# Designing a minibinder against an Anaerolineae MPN domain-containing protein

The target is an MPN domain-containing protein from unclassified Anaerolineae.

Target sequence: MPKLKMLAVRETPVYRVSADPSACTDVELLAAIVGGPKQIEIADAVLSHFQGNLHRLHQAASAELVSIPGVGESTAARLRSALVLSRRLAMTTGDDIDVNSPGDAYGLCLDMATFDVEHLRVIVLNTRSKVIGMVDVYKGSVNTAQIRPAEIFRPAIQRNGTAIILVHNHPGGDPTPSPDDVAVTRALVNAGKMLEISVQDHLVIGHGRWVSLKERGLGFA

Starting binder sequence: GYSEEEKADYRFLILASLGRNPAFREYFDELARLRGRIRPGDLNLSGLSDEQLADAIERYQAFANQ

A model of the two together, with the target as the first chain:
């Protein structure tokens, strides 16, 4: 990608983002956030450091960001702020987000397909199947010894939710549920009955594929 | 017994279930009355001794297994 000083005004990241942000590449979007005369070089270095994986960029600590050539504390703060704000907007928009099918839940969790370790996410729903919270509760292997029902249901209890959807990823890309996935699901469905919180599904996300445990009849008997 | 983490988890789950599940609340209150151990302050689970909490956990588990 050419350096900023070699571009016509209509080719600059700021101009292109202002005109049509949906047509911009990741480098152009990052450059517009970074700013300054070396914005393109810095954005390219950031994206290359994470091998094009924006989710790794999002998860990076400030210390890792500042290790990238050209990224100081101010640039790292800009990058982290933009990504955190974008995530908050996706989870707290004023527009209602409906989940009426396993596919709707999968569409909210596409980012999990790129995670390099297992994460367990809880989608909290109200009585009208509107999303009122999304919380990543665990990072690491999903099993009954590691999963505490109190922590799984806390987001729903705190938000007065009436239902949850469990979602986790398999970093290897195969979404086939393991015996531990099924056992955890069964335990959480039973705990939910005590709380009057319905566990509506448990999704496993792989690479371009996903599985609904409820559709497979696993853990919801 | 229970670890401190397990006790905290059960306090949270029992209190939440009492507030959200009328059938469990009725079961819990009725059992307390029938055994003559009616203590209105017992709904403050943080003030229970380990033995009192173990009893509350047993009641919770018994109801959940019905």
């Amino acid at each position: 990608m050419p350096k900023l000083k070699m571009l016509a005004v209509r080719e600059t990241p700021v101009y292109r983002v202002s005109a049509d942000p949906s047509a911009c590449t990741d480098v152009e979007l990052l450059a517009a956030i970074v700013g300054g005369p070396k914005q393109i070089e810095i954005a390219d270095a950031v994206l290359s450091h994470f091998q094009g994986n924006l989710h790794r960029l999002h998860q990076a600590a400030s210390a890792e960001l500042v290790s990238i050539p050209g990224v100081g504390e101010s640039t790292a703060a800009r990058l982290r702020s933009a990504l955190v704000l974008s995530r908050r907007l996706a989870m707290t928009t004023g527009d209602d987000i409906d989940v009426n099918s396993p596919g709707d839940a999968y569409g909210l969790c596409l980012d999990m397909a790129t995670f390099d370790v297992e994460h367990l996410r809880v989608i909290v729903l109200n009585t009208r199947s509107k999303v009122i919270g999304m919380v990543d509760v665990y990072k690491g292997s999903v099993n009954t010894a590691q999963i505490r029902p109190a922590e799984i249901f806390r987001p729903a209890i705190q938000r007065n939710g009436t239902a949850i959807i469990l979602v986790h990823n398999h970093p290897g890309g195969d979404p086939t549920p393991s015996p531990d996935d099924v056992a955890v699901t069964r335990a959480l469905v039973n705990a939910g009955k005590m709380l009057e919180i319905s566990v509506q599904d448990h999704l496993v996300i792989g690479h371009g594929r996903w599985v609904s445990l409820k559709e497979r009849g696993l853990g919801f008997a | 017994g229970y670890s401190e983490e397990e006790k905290a988890d059960y306090r949270f789950l029992i209190l939440a279930s009492l507030g959200r599940n009328p059938a469990f609340r009725e079961y819990f209150d009725e059992l307390a009355r029938l055994r003559g151990r009616i203590r209105p302050g017992d709904l403050n689970l943080s003030g229970l001794s380990d033995e009192q909490l173990a009893d509350a956990i047993e009641r919770y588990q018994a109801f959940a297994n019905q």

Every structure and effect described here comes from a model's prediction, not from measurement.

## The binder's first helix and its partners

What happens when the binder's first helix takes F to Y at position 12 and S to H at position 17?

Result: Predicted binding is greatly reduced. Originally, F12 rests against target A150, R154 and I157, while S17 hydrogen-bonds to the backbone of target M194. The variant has no reliable placement, and either larger side chain could be responsible.

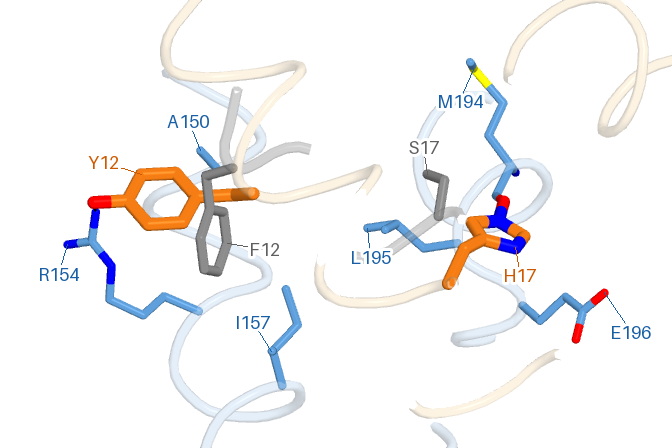
Binder F12Y and S17H near target A150, R154, I157 and M194, with old side chains gray, new ones orange and target residues blue. In every panel, a dashed line is a polar contact in that particular model; some don't hold up in repeat predictions, and the text doesn't count them.

What about R to H at position 20 with N to F at position 21, in the adjoining loop?

Result: The variant is predicted to bind far worse. Binder R20 hydrogen-bonds to the backbones of target G161 and L195 and lies against L195 and I197. Binder N21 bonds to target M194's backbone and touches E196. Histidine lacks arginine's reach and phenylalanine cannot donate a side-chain hydrogen bond, which may explain why no convincing complex emerges.

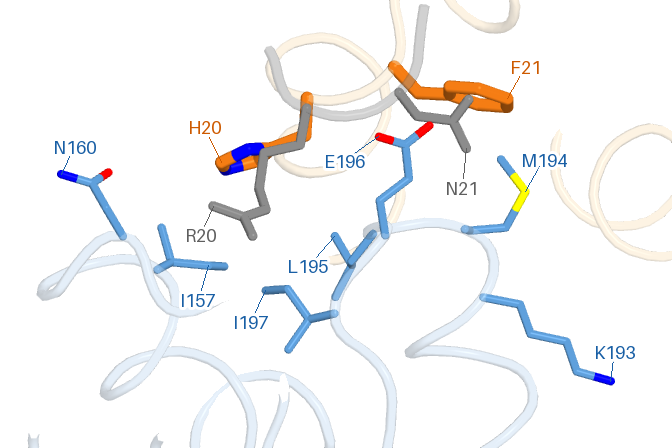
Binder R20H and N21F beside target M194, L195, E196 and I197.

How does R to Y at position 20 fare with F to M at position 63 and A to V at position 64?

Result: By the model, binding is much less likely. Binder F63 and A64, in the third helix, both contact target M194. The mutations reshape that nonpolar surface while removing R20's hydrogen-bonding group, and the variant's position becomes uncertain.

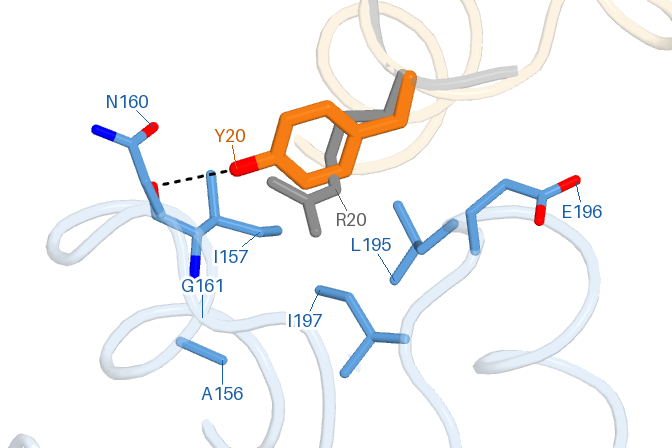
Binder R20Y near target I157, G161, L195 and I197.

What follows from E to R at position 5, L to M at position 13 and N to I at position 21?

Result: Predicted binding falls sharply, leaving no dependable arrangement. Binder E5 forms a salt bridge with target R148, which an arginine might repel. The variant also alters L13, which sits against target P149 and A150, and loses N21's amide.

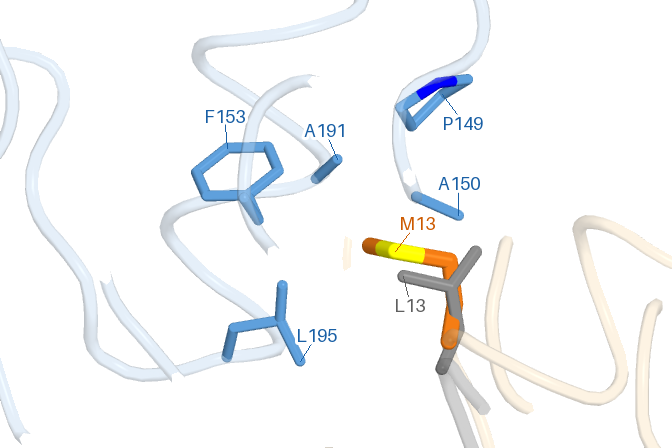
Binder L13M near target P149, A150 and L195.

What do A to M at position 16 and R to S at position 20 do?

Result: The variant is much less likely to bind, by the model, which cannot place it reliably. Binder A16 touches target I157. Methionine demands more room there, while serine is probably too short to make R20's backbone bonds.

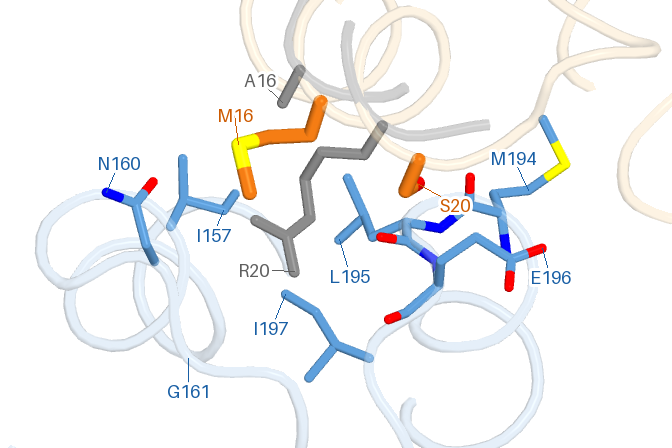
Binder R20S and A16M, overlaid on the earlier pose, near target I157, G161 and L195.

How about F to Y at position 12, A to V at position 16 and Y to M at position 60?

Result: Predicted binding is far worse, with no settled complex. The first two mutations enlarge side chains facing target I157. The third removes a ring that binder Y60 lays against target M194. Their separate effects are unknown.

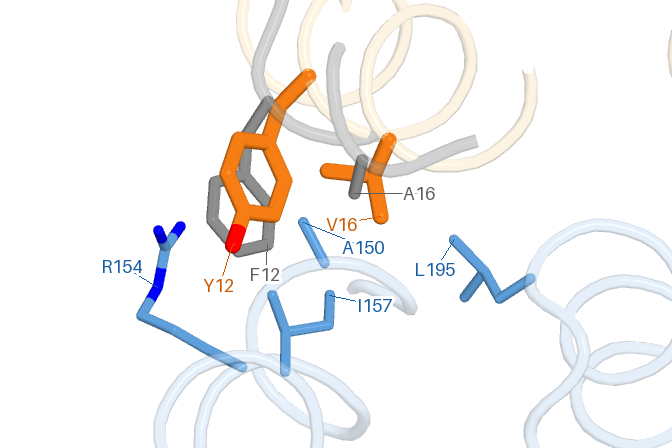
Binder F12Y and A16V beside target A150, R154 and I157.

What comes of D to L at position 9, N to A at position 21 and A to G at position 64?

Result: The model makes binding far less likely and finds no trustworthy placement. Binder D9 forms a salt bridge with target R148 and touches A150, although it sits near the like-charged E151. Leucine cannot form that bridge, and the other mutations remove groups that meet target M194.

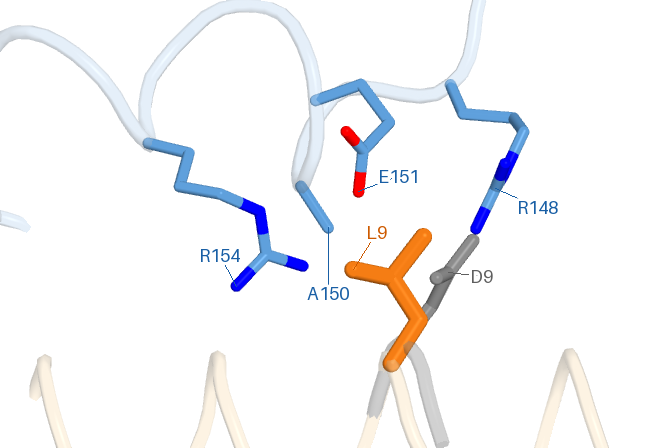
Binder D9L, overlaid on the earlier pose, near target R148, A150 and E151.

What is the effect of L to V at position 13, A to S at position 16 and N to L at position 21?

Result: Predicted binding drops steeply, and the arrangement is uncertain. Valine shortens the side chain facing target P149 and A150, and serine brings a hydroxyl toward nonpolar I157. Leucine resembles asparagine in size but cannot supply its hydrogen bond.

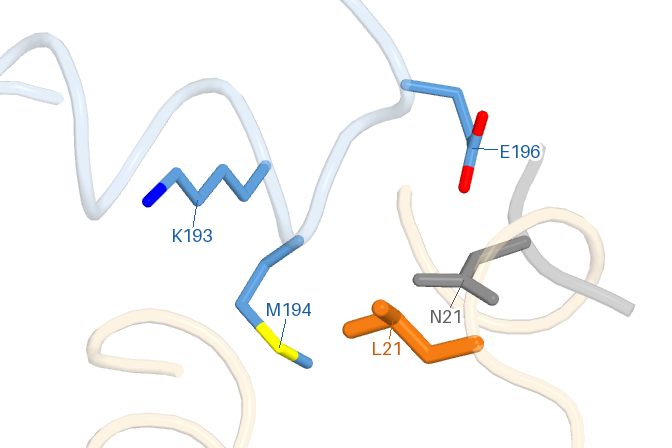
Binder N21L, overlaid on the earlier pose, near target K193, M194 and E196.

## In and around the contact surface

What happens with L to S at position 15 and G to A at position 19, both in the first helix?

Result: Predicted binding is improved, and this becomes the working design. Neither position touches the target consistently, before or after, so contacts do not explain the gain. Alanine favors helices more than glycine does and may steady the segment carrying binder R20.

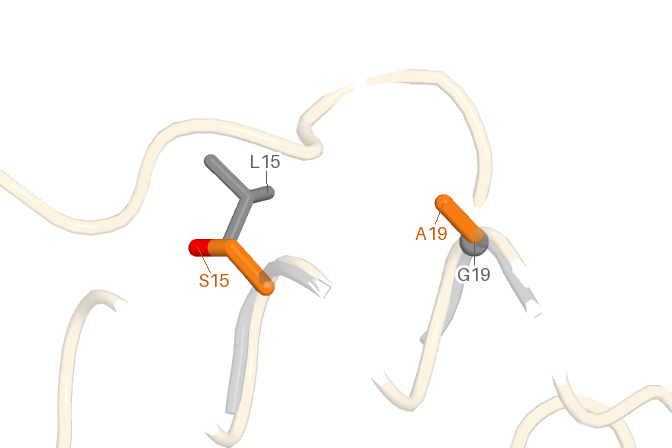
Binder L15S and G19A, with no target residue close enough to draw.

How does it fare with E to Q at position 5, L to H at position 43 and R to F at position 59?

Result: This variant is predicted to bind better, and all three mutations join the working design. Binder Q5 still lies against target R148 without the salt bridge, so that bridge appears dispensable. Positions 43, in a loop, and 59, in the third helix, stay clear of the target. The contacts leave the gain unexplained.

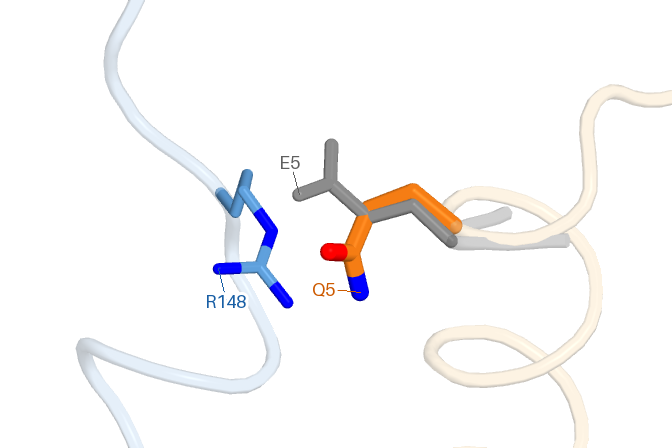
Binder E5Q beside target R148.

What about Q to M at position 5, A to Q at position 16 and F to Y at position 63?

Result: Predicted binding is reduced. The new side chains still meet target R148, I157 and M194 respectively, so position 16 can accommodate something larger. Added polarity at 16 and 63 may suit their nonpolar partners less well, but no mutation is isolated.

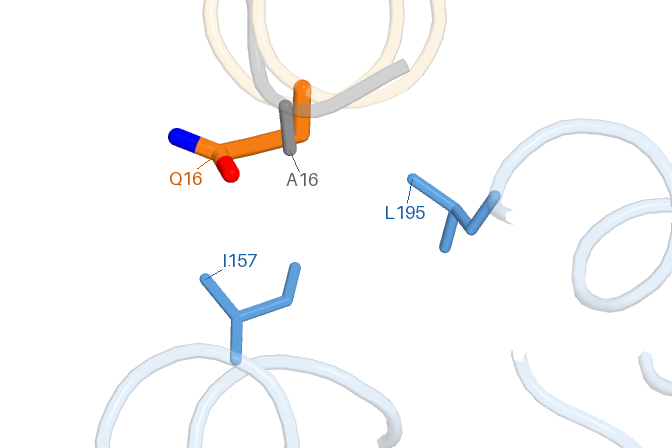
Binder A16Q near target I157 and L195.

What do N to D at position 44, L to F at position 48 and Q to E at position 61 change?

Result: Predicted binding is essentially unchanged, and the working design stays. These loop and third-helix positions make no lasting target contact in either form.

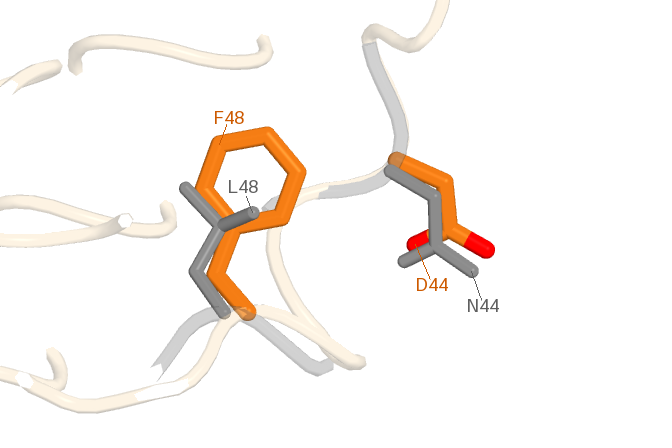
Binder N44D and L48F, with no target residue within drawing range.

How do A to G at position 16 and R to D at position 20 turn out?

Result: The variant is predicted to bind much worse and lacks a credible placement. Glycine removes the methyl group touching target I157. Aspartate cannot donate R20's hydrogen bonds and may be repelled by the target's backbone oxygens.

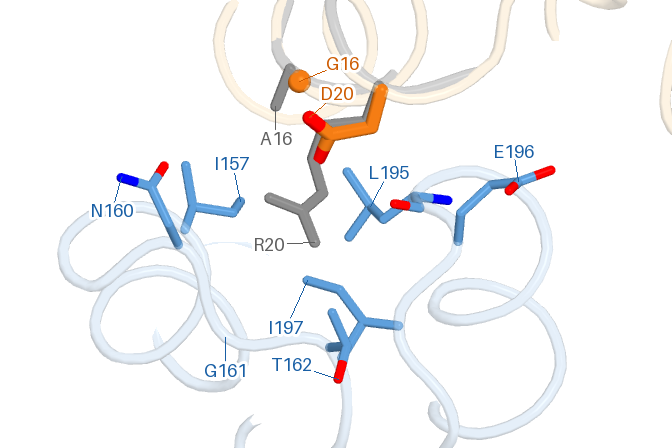
Binder R20D and A16G, overlaid on the earlier pose, near target I157, G161 and L195.

What follows from F to Y at position 12, Y to F at position 60 and F to Y at position 63?

Result: Binding is less likely, by the model. Binder Y12 keeps target R154 and I157 but loses A150, while the rings at 60 and 63 stay on target M194. Binder L13 gains contact with target L195, and R20 gains a bond to target E196's backbone. These additions suggest a small shift, and show that new contacts need not improve a prediction.

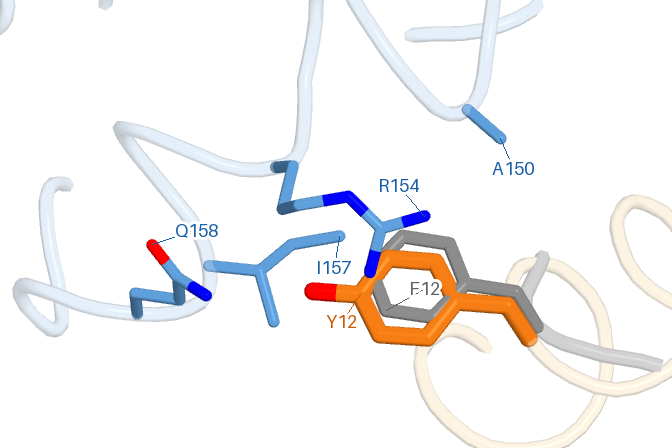
Binder F12Y near target A150, R154 and I157.

What about E to A at position 26, in the second helix, with N to D at position 44?

Result: Predicted binding stays about level, so neither mutation is kept. Old and new side chains alike lack steady contact with the target.

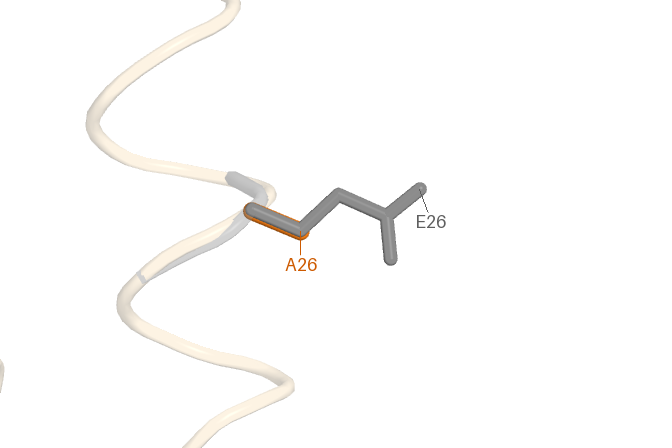
Binder E26A, with no target residue near enough to show.

## The helix faces toward target R148, I157 and M194

What is the effect of D to N at position 9 and R to I at position 20?

Result: Predicted binding is greatly reduced, with no reliable complex. Asparagine drops the charge that pairs with target R148. Isoleucine could offer nonpolar contact to target L195 and I197, but none of R20's side-chain hydrogen bonds.

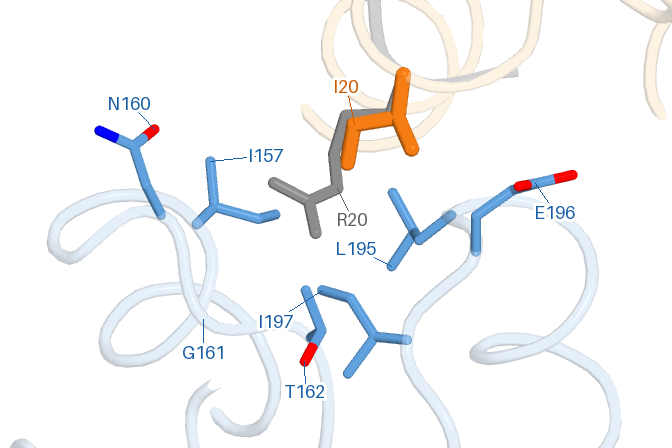
Binder R20I, overlaid on the earlier pose, near target G161, L195 and I197.

How do F to K at position 12 and L to R at position 13 fare?

Result: The model rates binding far less likely and leaves the placement unresolved. Positive charges replace the nonpolar groups covering target P149, A150 and I157. Burying those charges near target R154 is probably costly.

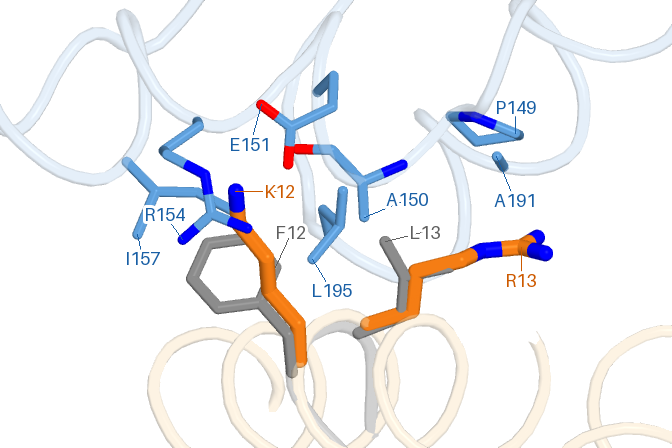
Binder F12K and L13R, overlaid on the earlier pose, near target P149, A150, R154 and I157.

What happens with F to L at position 24 and Y to D at position 60?

Result: The variant is predicted to bind far worse, without a dependable arrangement. Binder F24, in the second helix, and Y60 both press on target M194. Losing both rings and adding a charge probably spoils that nonpolar enclosure.

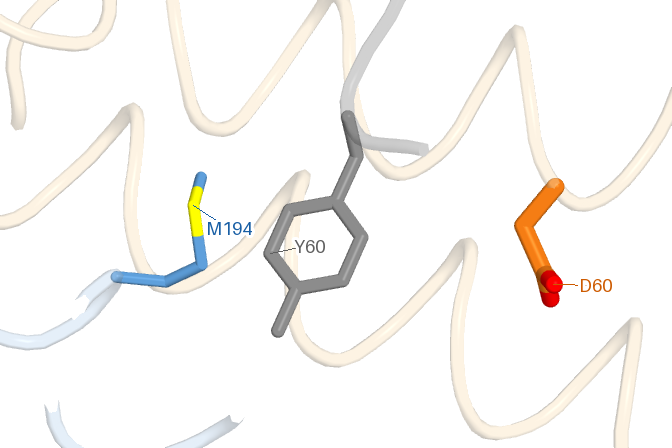
Binder Y60D, overlaid on the earlier pose, beside target M194.

## What the target wants

The best design carries E5Q, L15S, G19A, L43H and R59F. It is predicted to bind far better than the start, with a confidently modelled interface that no longer includes binder S17's hydrogen bond.

Final binder sequence: GYSEQEKADYRFLISASLARNPAFREYFDELARLRGRIRPGDHNLSGLSDEQLADAIEFYQAFANQ

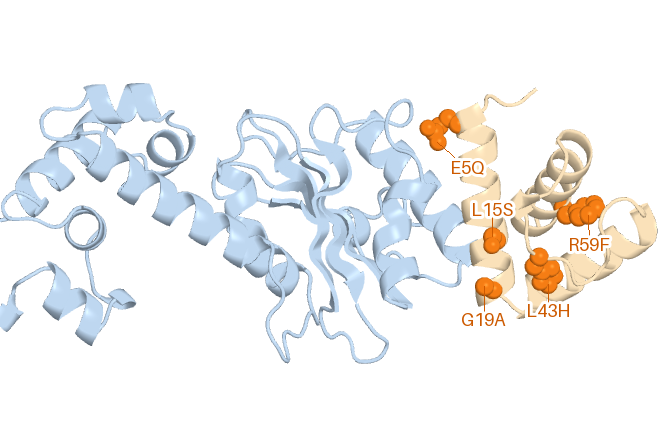
The final complex, with the target pale blue, the binder pale orange and side chains that differ from the start as orange spheres.

The predictions favor nonpolar binder residues F12, L13 and A16 against the target helix bearing P149, A150 and I157. They also favor aromatic F24, Y60 and F63, with small A64, around target M194.

Among the binder's polar residues, they favor R20 and N21, which hydrogen-bond to the target backbone, and D9, which pairs with target R148. Every variant replacing one of these has far worse predicted binding. Position 5 can be neutral.

The model argues against putting charges into the nonpolar patches or removing those hydrogen-bond donors. Its gains come with mutations at the rim or away from the target. Because every variant combines mutations, each single-position preference remains an inference.